The target is a MarR family transcriptional regulator: MTANQPTGPQSGAPAEGPIRDQLRNLTRRQQRFERYLGRQMHVDPAGLAVMDRLVSAGSATPSELARELSTSTAAMTLVIDRLADGGHVSRQPHPSDRRKVLVTPAQQWEEAAFAHVEPLVAGIGEITESMTPEEQATVAAFLERAVAVYDRATKV

The starting antibody Fv, with each chain numbered sequentially: VH: QVQLVQSGAEVKKPGASVKVSCKASGYYISDRIINWMRQAPGQGLEWMGWIDTWYGFKKYADKFQGRVTFTLDTSISTAYMELSRLRSDDTAVYYCAREEYGIRASGYWGQGTLVTVSS VL: DVVMTQSPLSLPVTLGQPASISCRSSQSLVNSKGDNLLHWYLQKPGQSPQLLIYKASNRASGVPDRFSGSGSGTDFTLKISRVEAEDVGVYYCMQDLGYRGTFGQGTKLEIK

The predicted pose of the binder on its target:
Amino acid sequence: MTANQPTGPQSGAPAEGPIRDQLRNLTRRQQRFERYLGRQMHVDPAGLAVMDRLVSAGSATPSELARELSTSTAAMTLVIDRLADGGHVSRQPHPSDRRKVLVTPAQQWEEAAFAHVEPLVAGIGEITESMTPEEQATVAAFLERAVAVYDRATKV
Amino acid sequence: QVQLVQSGAEVKKPGASVKVSCKASGYYISDRIINWMRQAPGQGLEWMGWIDTWYGFKKYADKFQGRVTFTLDTSISTAYMELSRLRSDDTAVYYCAREEYGIRASGYWGQGTLVTVSS
Amino acid sequence: DVVMTQSPLSLPVTLGQPASISCRSSQSLVNSKGDNLLHWYLQKPGQSPQLLIYKASNRASGVPDRFSGSGSGTDFTLKISRVEAEDVGVYYCMQDLGYRGTFGQGTKLEIK
């Protein structure tokens, strides 16, 4: 039983706030959704990370993917081989360097994956649309600052 | 409210590429689907495809598959459409339009970008 | 591929009179939720297209109630109860079943 703790800002540890709890909950729900998507699309977590990068930022060489996803080129080649065997990507000649190939997502994979993500995207979009511009700006500013904190914490 | 402002008119030669920009204001562009359409002089509207601004999923109309690329730069709230290996029959006004979730229709349109392809 | 057929392609109308535009698809436009994925747009002279009706029958924000949409499956109609001078332009139906869009040919409405 703790006796006579001071109230207010001089307390030893800050209480967890609802923002911190909800940020943690959202992160865990995003991870759960990614596992669900991987199961529906028949890709493992490494494969899903590659597909996400290809969808969001376009075709890439195996060495670009290895660098961006922090793995060896050898490990990335195995992931790409599994994705190609599953029909999820294709390799195409690089337009400016004949020694390189571009890994490109299959359009039919994108169509099938989008069917699973569309309810999430639509639901979040509806929430955002119901907010005032001021509310949106406040939330966006918080999230941007939180991302910067994560980026700083992951640099040694 | 929501405005989509497109880049200015362009004149290109056959075989070149064109990149049309579509800058959103009033909303964060990553929250919406952006459709791309075109309209040749005196002709009807033609759907070219869309990009999902949350994950970057894309769909291209079969006619443009292999020649068109949609991209985003969320840091400046701008979507891009690049069309390569231009031909004279690519002369058209190109539109971007925002599809609103829940209604499945393009409620906000850019002003259009005239691209003229001539030798 | 879904083929969209509009009729008429040209529609001269007297001010104050009703107008009706038909749109027919080569296949049903009903999705798994039961929505009719058929939309109507108006392109006024010199302007970008604007949304009039979404999902067959729902008026977009700011659209006057003299515009109405109806139909289901493969047959759809846009009606204007009393045509005004500002209604001049080209009307397009558009389907997006499976997130793959197709426009009709357009109907040019003119005041005669």

Every structure and binding outcome described here comes from computational prediction rather than measurement.

## Heavy K58M

The heavy K58M mutant should bind the target far less tightly than its parent, the starting design. Heavy Lys58 hydrogen-bonds to the backbone of target Val55 and, through its own backbone, to target Glu110. The mutant cannot be placed reliably on the target, perhaps because the methionine side chain cannot donate a hydrogen bond.

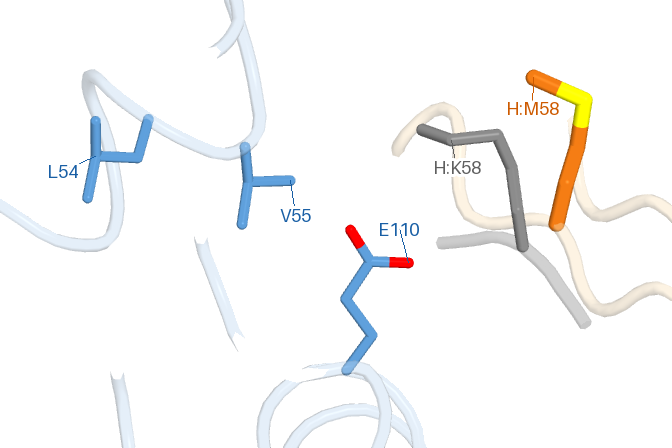
Heavy K58M beside target Val55 and Glu110, with the old side chain gray, the new one orange and target residues blue. Dashes in these pictures mark polar contacts in a single prediction; the description keeps to bonds found in a majority of the models.

## Heavy W54Y and K58W

The sequence containing heavy W54Y and K58W is predicted to bind much more loosely. Tyrosine offers target Val121 and Ile124 a smaller ring than heavy Trp54, while tryptophan replaces the flexible, charged heavy Lys58. No dependable complex emerges, and either mutation could be responsible.

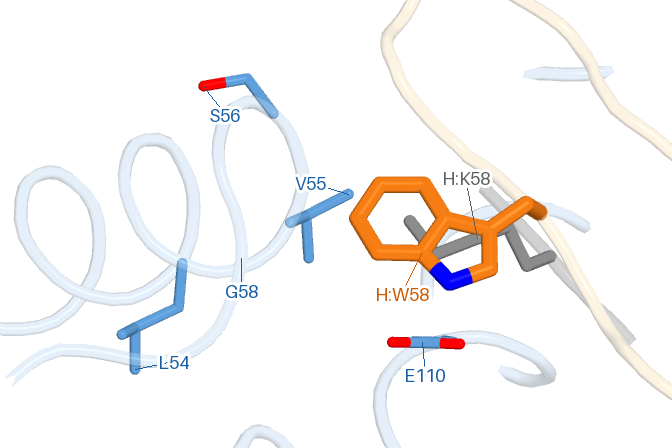
Heavy K58W near target Val55, Ser56 and Glu110.

## Heavy Y55S and Y101W

Heavy Y55S with Y101W: a far worse predicted binder. In the parent, heavy Tyr55 rests against target Val117 and Val121, and heavy Tyr101 covers target Val121, Ala122 and Gly125. Serine gives up nonpolar surface and tryptophan may crowd the helix, but the mutant's placement is uncertain and the effects cannot be separated.

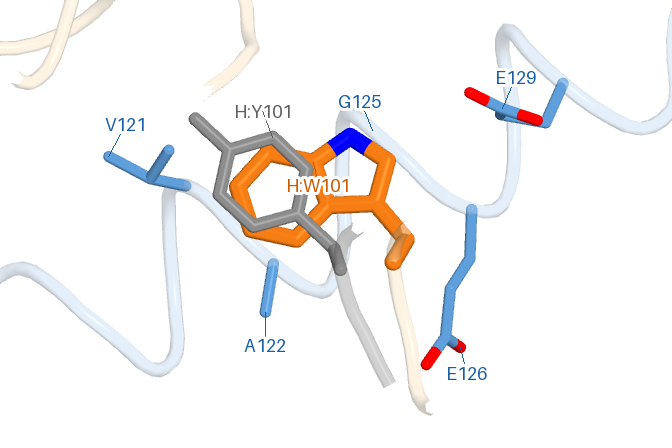
Heavy Y101W, overlaid on the parent's pose, near target Val121, Ala122 and Gly125.

## Heavy F57I and R98G

With the parent as the baseline, heavy F57I with R98G lowers predicted affinity. Heavy Phe57 lies among target Val55, Glu110, Ala113, Phe114 and Val117, whereas heavy Arg98 only grazes target Glu129. Isoleucine may fill the ring's space poorly, or glycine may loosen heavy CDR3; there is no trustworthy structure to decide between them.

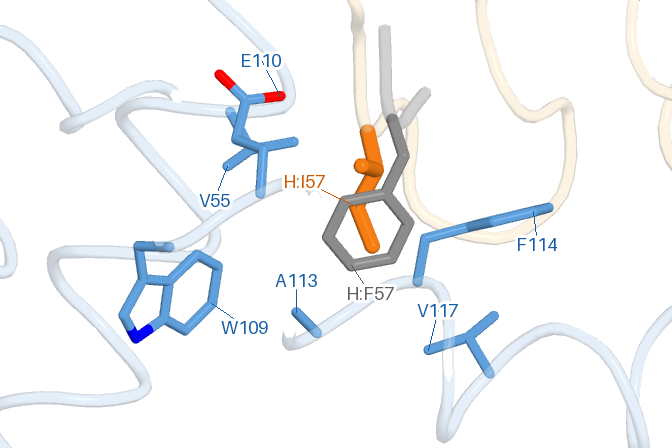
Heavy F57I among target Val55, Ala113, Phe114 and Val117.

## Heavy G56L

Given heavy G56L, predicted binding drops. Heavy Gly56 makes only glancing contact with target Val55 and Glu110, and the mutant has no well-defined binding position. The contacts leave the loss unexplained.

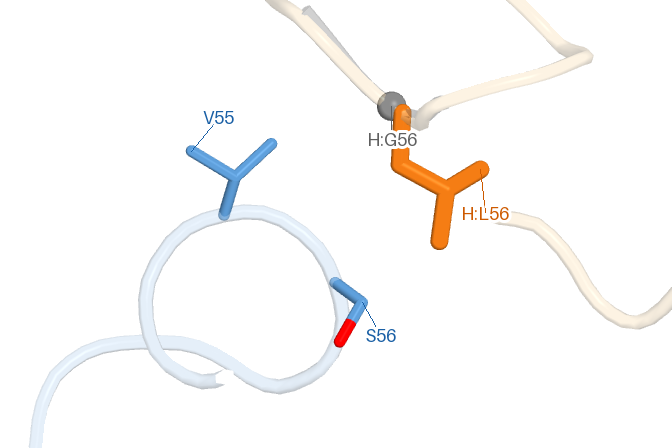
Heavy G56L beside target Val55 and Ser56.

## Heavy W54D

If heavy W54D is introduced, binding is expected to weaken sharply. The indole of heavy Trp54 covers target Val121 and Ile124. Although the mutant's geometry is unresolved, a small, charged carboxylate is probably a poor partner for this hydrophobic patch.

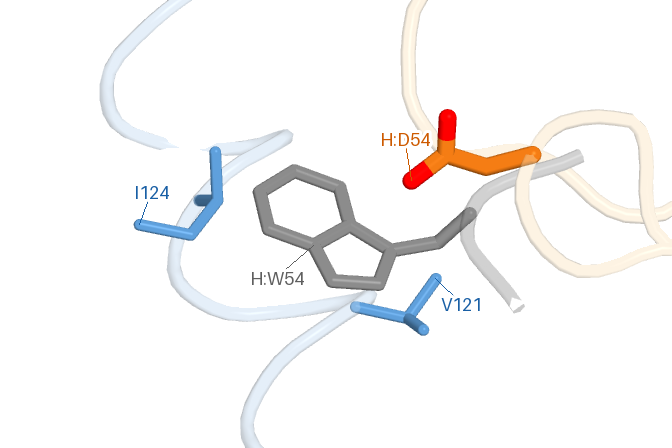
Heavy W54D facing target Val121 and Ile124.

## Heavy D52E and K59R

The mutant with heavy D52E and K59R should bind more tightly than the parent. Heavy Glu52 keeps the aspartate's contact with target Phe114, while heavy Arg59 preserves the salt bridge to target Glu111 and also reaches target Gln107. Nearby, heavy Tyr55 trades contact with target Val121 for a hydrogen bond to target Gln30, and heavy Phe57 meets target Trp109. Longer reach with unchanged charge may explain the gain, though neither mutation can be credited alone. Both pass into the new parent.

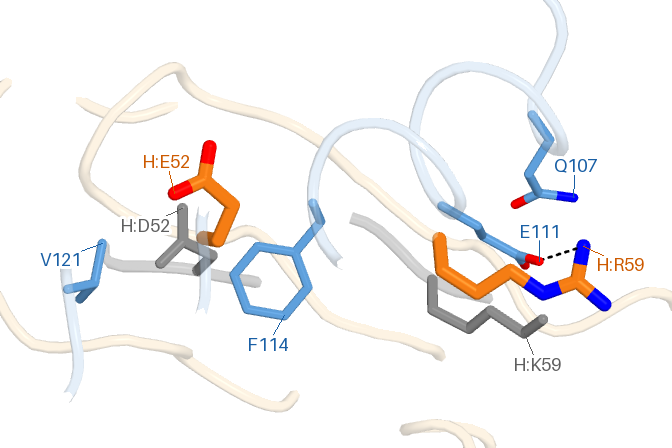
Heavy K59R and D52E with target Gln107, Glu111, Phe114 and Val121.

## Heavy K58R

The sequence containing heavy K58R is modelled as binding more loosely. Arginine retains the hydrogen bond to target Val55, but the backbone bond to target Glu110 disappears. Heavy Phe57 also leaves target Trp109, although heavy Tyr55 regains target Val121. Positive charge alone appears insufficient here, and the lysine stays.

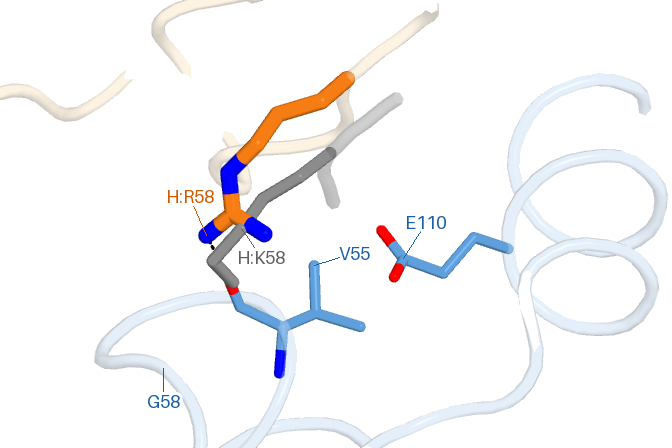
Heavy K58R near target Val55, Gly58 and Glu110.

## Heavy R32H

Heavy R32H: a far better predicted binder. Heavy Arg32, salt-bridged to target Glu129 in the starting design, lies against target Val121 and Ala122 in the parent. Histidine settles against Glu129 instead; heavy Glu100 also meets that glutamate, and the backbone of heavy Gly102 hydrogen-bonds to it. Heavy Tyr55 recovers target Val121, while heavy Glu52, Phe57 and Arg59 lose packing against target Phe114, Trp109 and Glu111, respectively. The compact ring plausibly lets heavy CDR3 approach the helix more closely. This mutant becomes the parent.

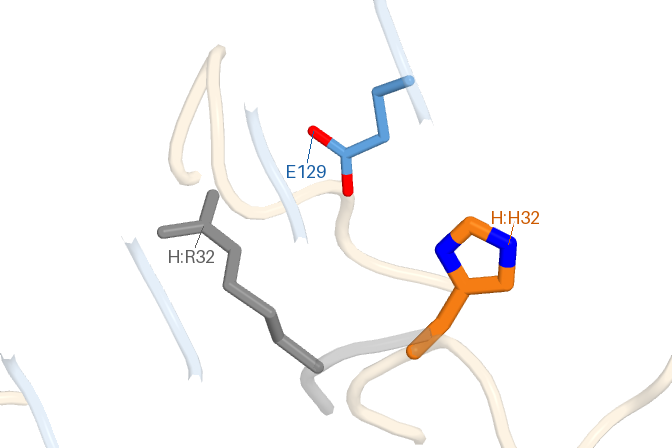
Heavy R32H beside target Glu129, with the old binder overlaid on the new pose.

## Heavy Y101H

Relative to the parent, heavy Y101H lowers computed affinity. Histidine keeps the tyrosine's contacts with target Ala122 and Gly125 but leaves Val121 for Glu126 and Glu129. The backbone hydrogen bonds from heavy residues 101 and 102 to target Glu129 both vanish. New contacts elsewhere with target Phe114 and Leu120 apparently do not compensate.

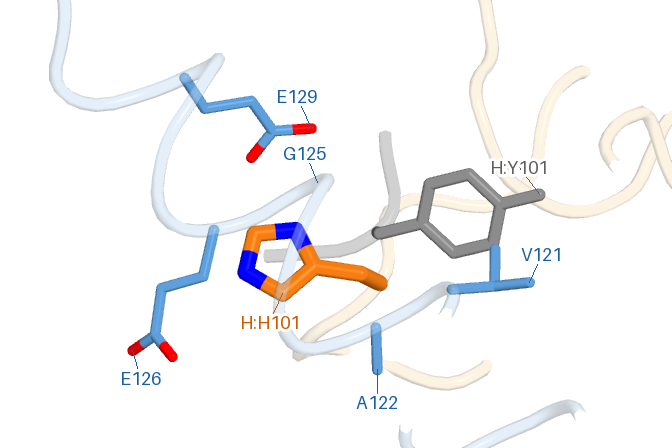
Heavy Y101H along target Val121, Ala122, Gly125, Glu126 and Glu129.

## Heavy E52Q and Y101P

Predicted binding, given heavy E52Q and Y101P, drops steeply. Heavy Glu52 only brushes target Phe114 in the parent, whereas heavy Tyr101 supplies both ring packing and a backbone hydrogen bond. Proline lacks an aromatic ring and an amide hydrogen, making it a likely cause, but its effect is not isolated and no reliable complex is obtained.

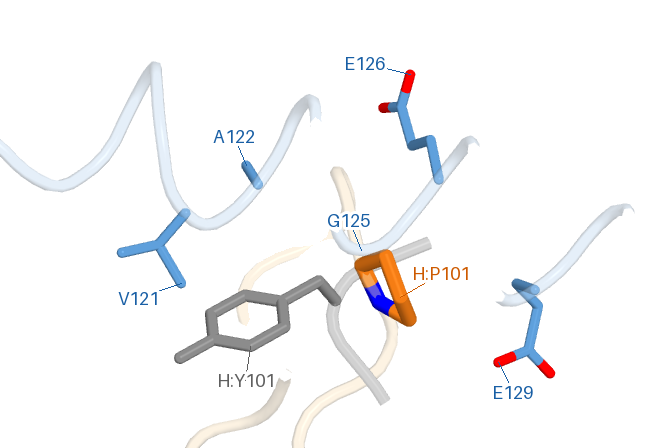
Heavy Y101P near target Val121, Gly125 and Glu129.

## Heavy E52I and Y101H

If heavy E52I and Y101H are introduced, binding is expected to weaken greatly. The mutant finds no convincing position on the target. Because histidine alone costs less, heavy Glu52 may matter more than its marginal contact with target Phe114 suggests.

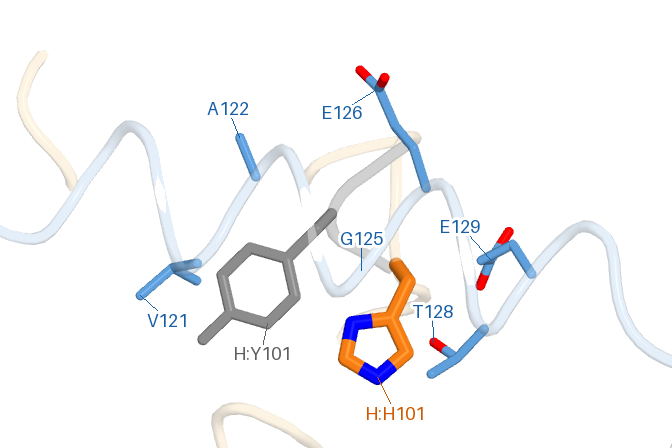
Heavy Y101H near target Val121, Gly125, Thr128 and Glu129.

## Heavy D31N and Y55L

The mutant with heavy D31N and Y55L should bind more tightly than the parent. Heavy Asp31 has no lasting target contact, but asparagine, whose amide can donate as well as accept, hydrogen-bonds to target Gln136. Heavy Leu55 keeps the tyrosine's hydrophobic contact with target Val121 and gives up Val117. Heavy Trp54 extends to target Leu120, and heavy Tyr101 closes against target Glu129. Either mutation may supply the gain, and both are carried forward.

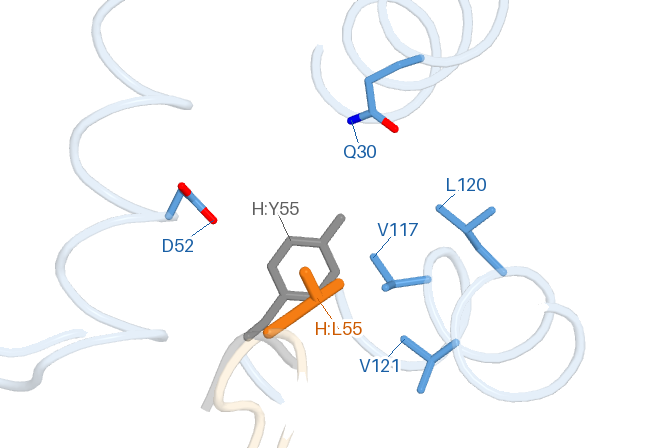
Heavy Y55L near target Gln30, Val117, Leu120 and Val121.

## Heavy G102N

The sequence containing heavy G102N is predicted to bind with about unchanged tightness. Asparagine keeps the backbone hydrogen bond to target Glu129, adds a side-chain bond to it, and lies against both it and target Glu126. Heavy Trp54, however, loses target Leu120. That loss, or the cost of stripping water from polar groups, may cancel the gains. The parent keeps glycine.

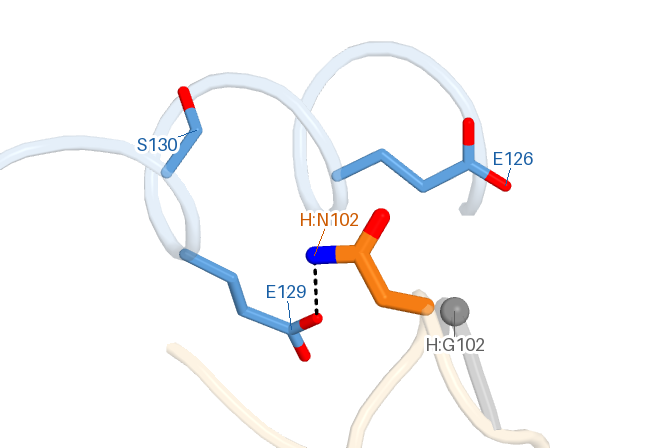
Heavy G102N beside target Glu126, Glu129 and Ser130.

## Heavy Y28D and G56K

Heavy Y28D with G56K: essentially no change in predicted binding. Aspartate loses the tyrosine's faint contact with target Gln136, while lysine rests on target Ser56, which glycine only skims. Heavy Asn31 gains contact with target Thr128, and heavy Arg59 a salt bridge to target Glu111. The effects may be small or may offset each other, and neither mutation is kept.

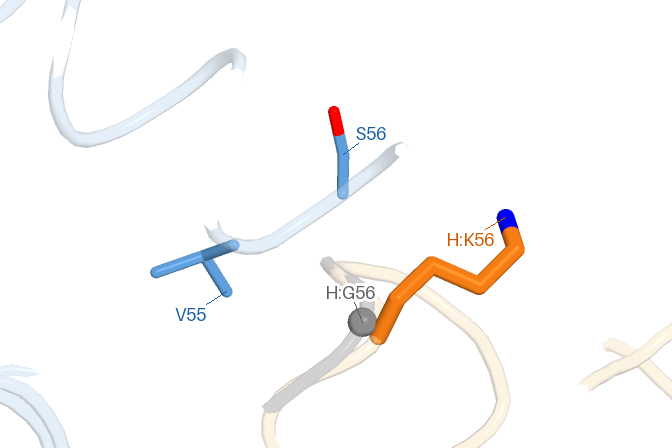
Heavy G56K beside target Val55 and Ser56.

## Heavy G56P

With the parent as the baseline, heavy G56P lowers predicted affinity. Like glycine, proline hardly meets the target, but its neighbors shift: heavy Trp54 loses target Ile124, heavy Leu55 moves from target Val121 to Val55, and heavy Phe57 loses target Val55. Proline's constrained backbone probably distorts the loop.

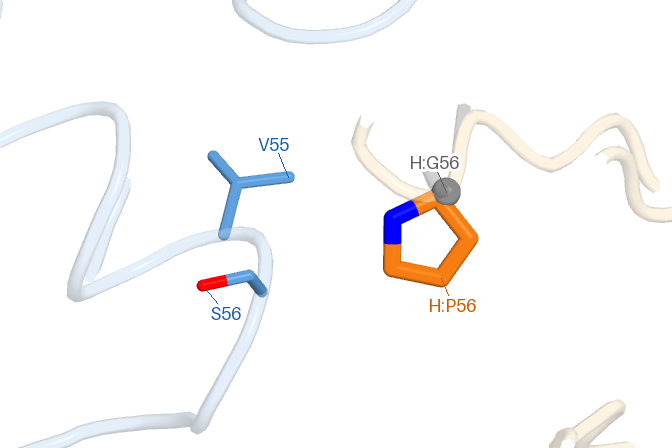
Heavy G56P beside target Val55 and Ser56.

## What the target asks of a binder

The best design carries heavy D31N, R32H, D52E, Y55L and K59R, and is predicted to bind far better than the starting design, with a confidently modelled interface.

Its sequence: VH: QVQLVQSGAEVKKPGASVKVSCKASGYYISNHIINWMRQAPGQGLEWMGWIETWLGFKRYADKFQGRVTFTLDTSISTAYMELSRLRSDDTAVYYCAREEYGIRASGYWGQGTLVTVSS VL: DVVMTQSPLSLPVTLGQPASISCRSSQSLVNSKGDNLLHWYLQKPGQSPQLLIYKASNRASGVPDRFSGSGSGTDFTLKISRVEAEDVGVYYCMQDLGYRGTFGQGTKLEIK

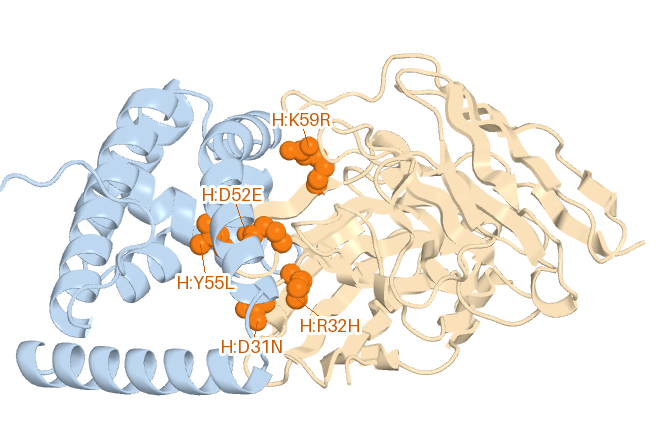
The final complex, with the target pale blue, the binder pale orange and side chains that differ from the start as orange spheres.

The predictions favor aromatic and aliphatic side chains over the target's exposed helical surface. Heavy Phe57 covers target Val55, Ala113, Phe114 and Val117; heavy Trp50 and light Tyr99 also meet target Phe114; and heavy Trp54, Leu55 and Tyr101 gather around target Val121.

Around this core, they favor well-placed polar groups. Heavy Lys58 engages target Val55 and Glu110, while heavy Arg59 and light Arg100 face target Glu111. Histidine at heavy 32, the clearest single gain, joins the backbones of heavy Tyr101 and Gly102 in hydrogen-bonding to target Glu129. Heavy Glu52 with Arg59, and heavy Asn31 with Leu55, are favored as pairs.

The predictions argue against replacing heavy Lys58, even with arginine, and against aspartate at heavy 54, histidine at heavy 101, and leucine or proline at heavy 56. Extra contacts at the rim do not necessarily raise predicted affinity.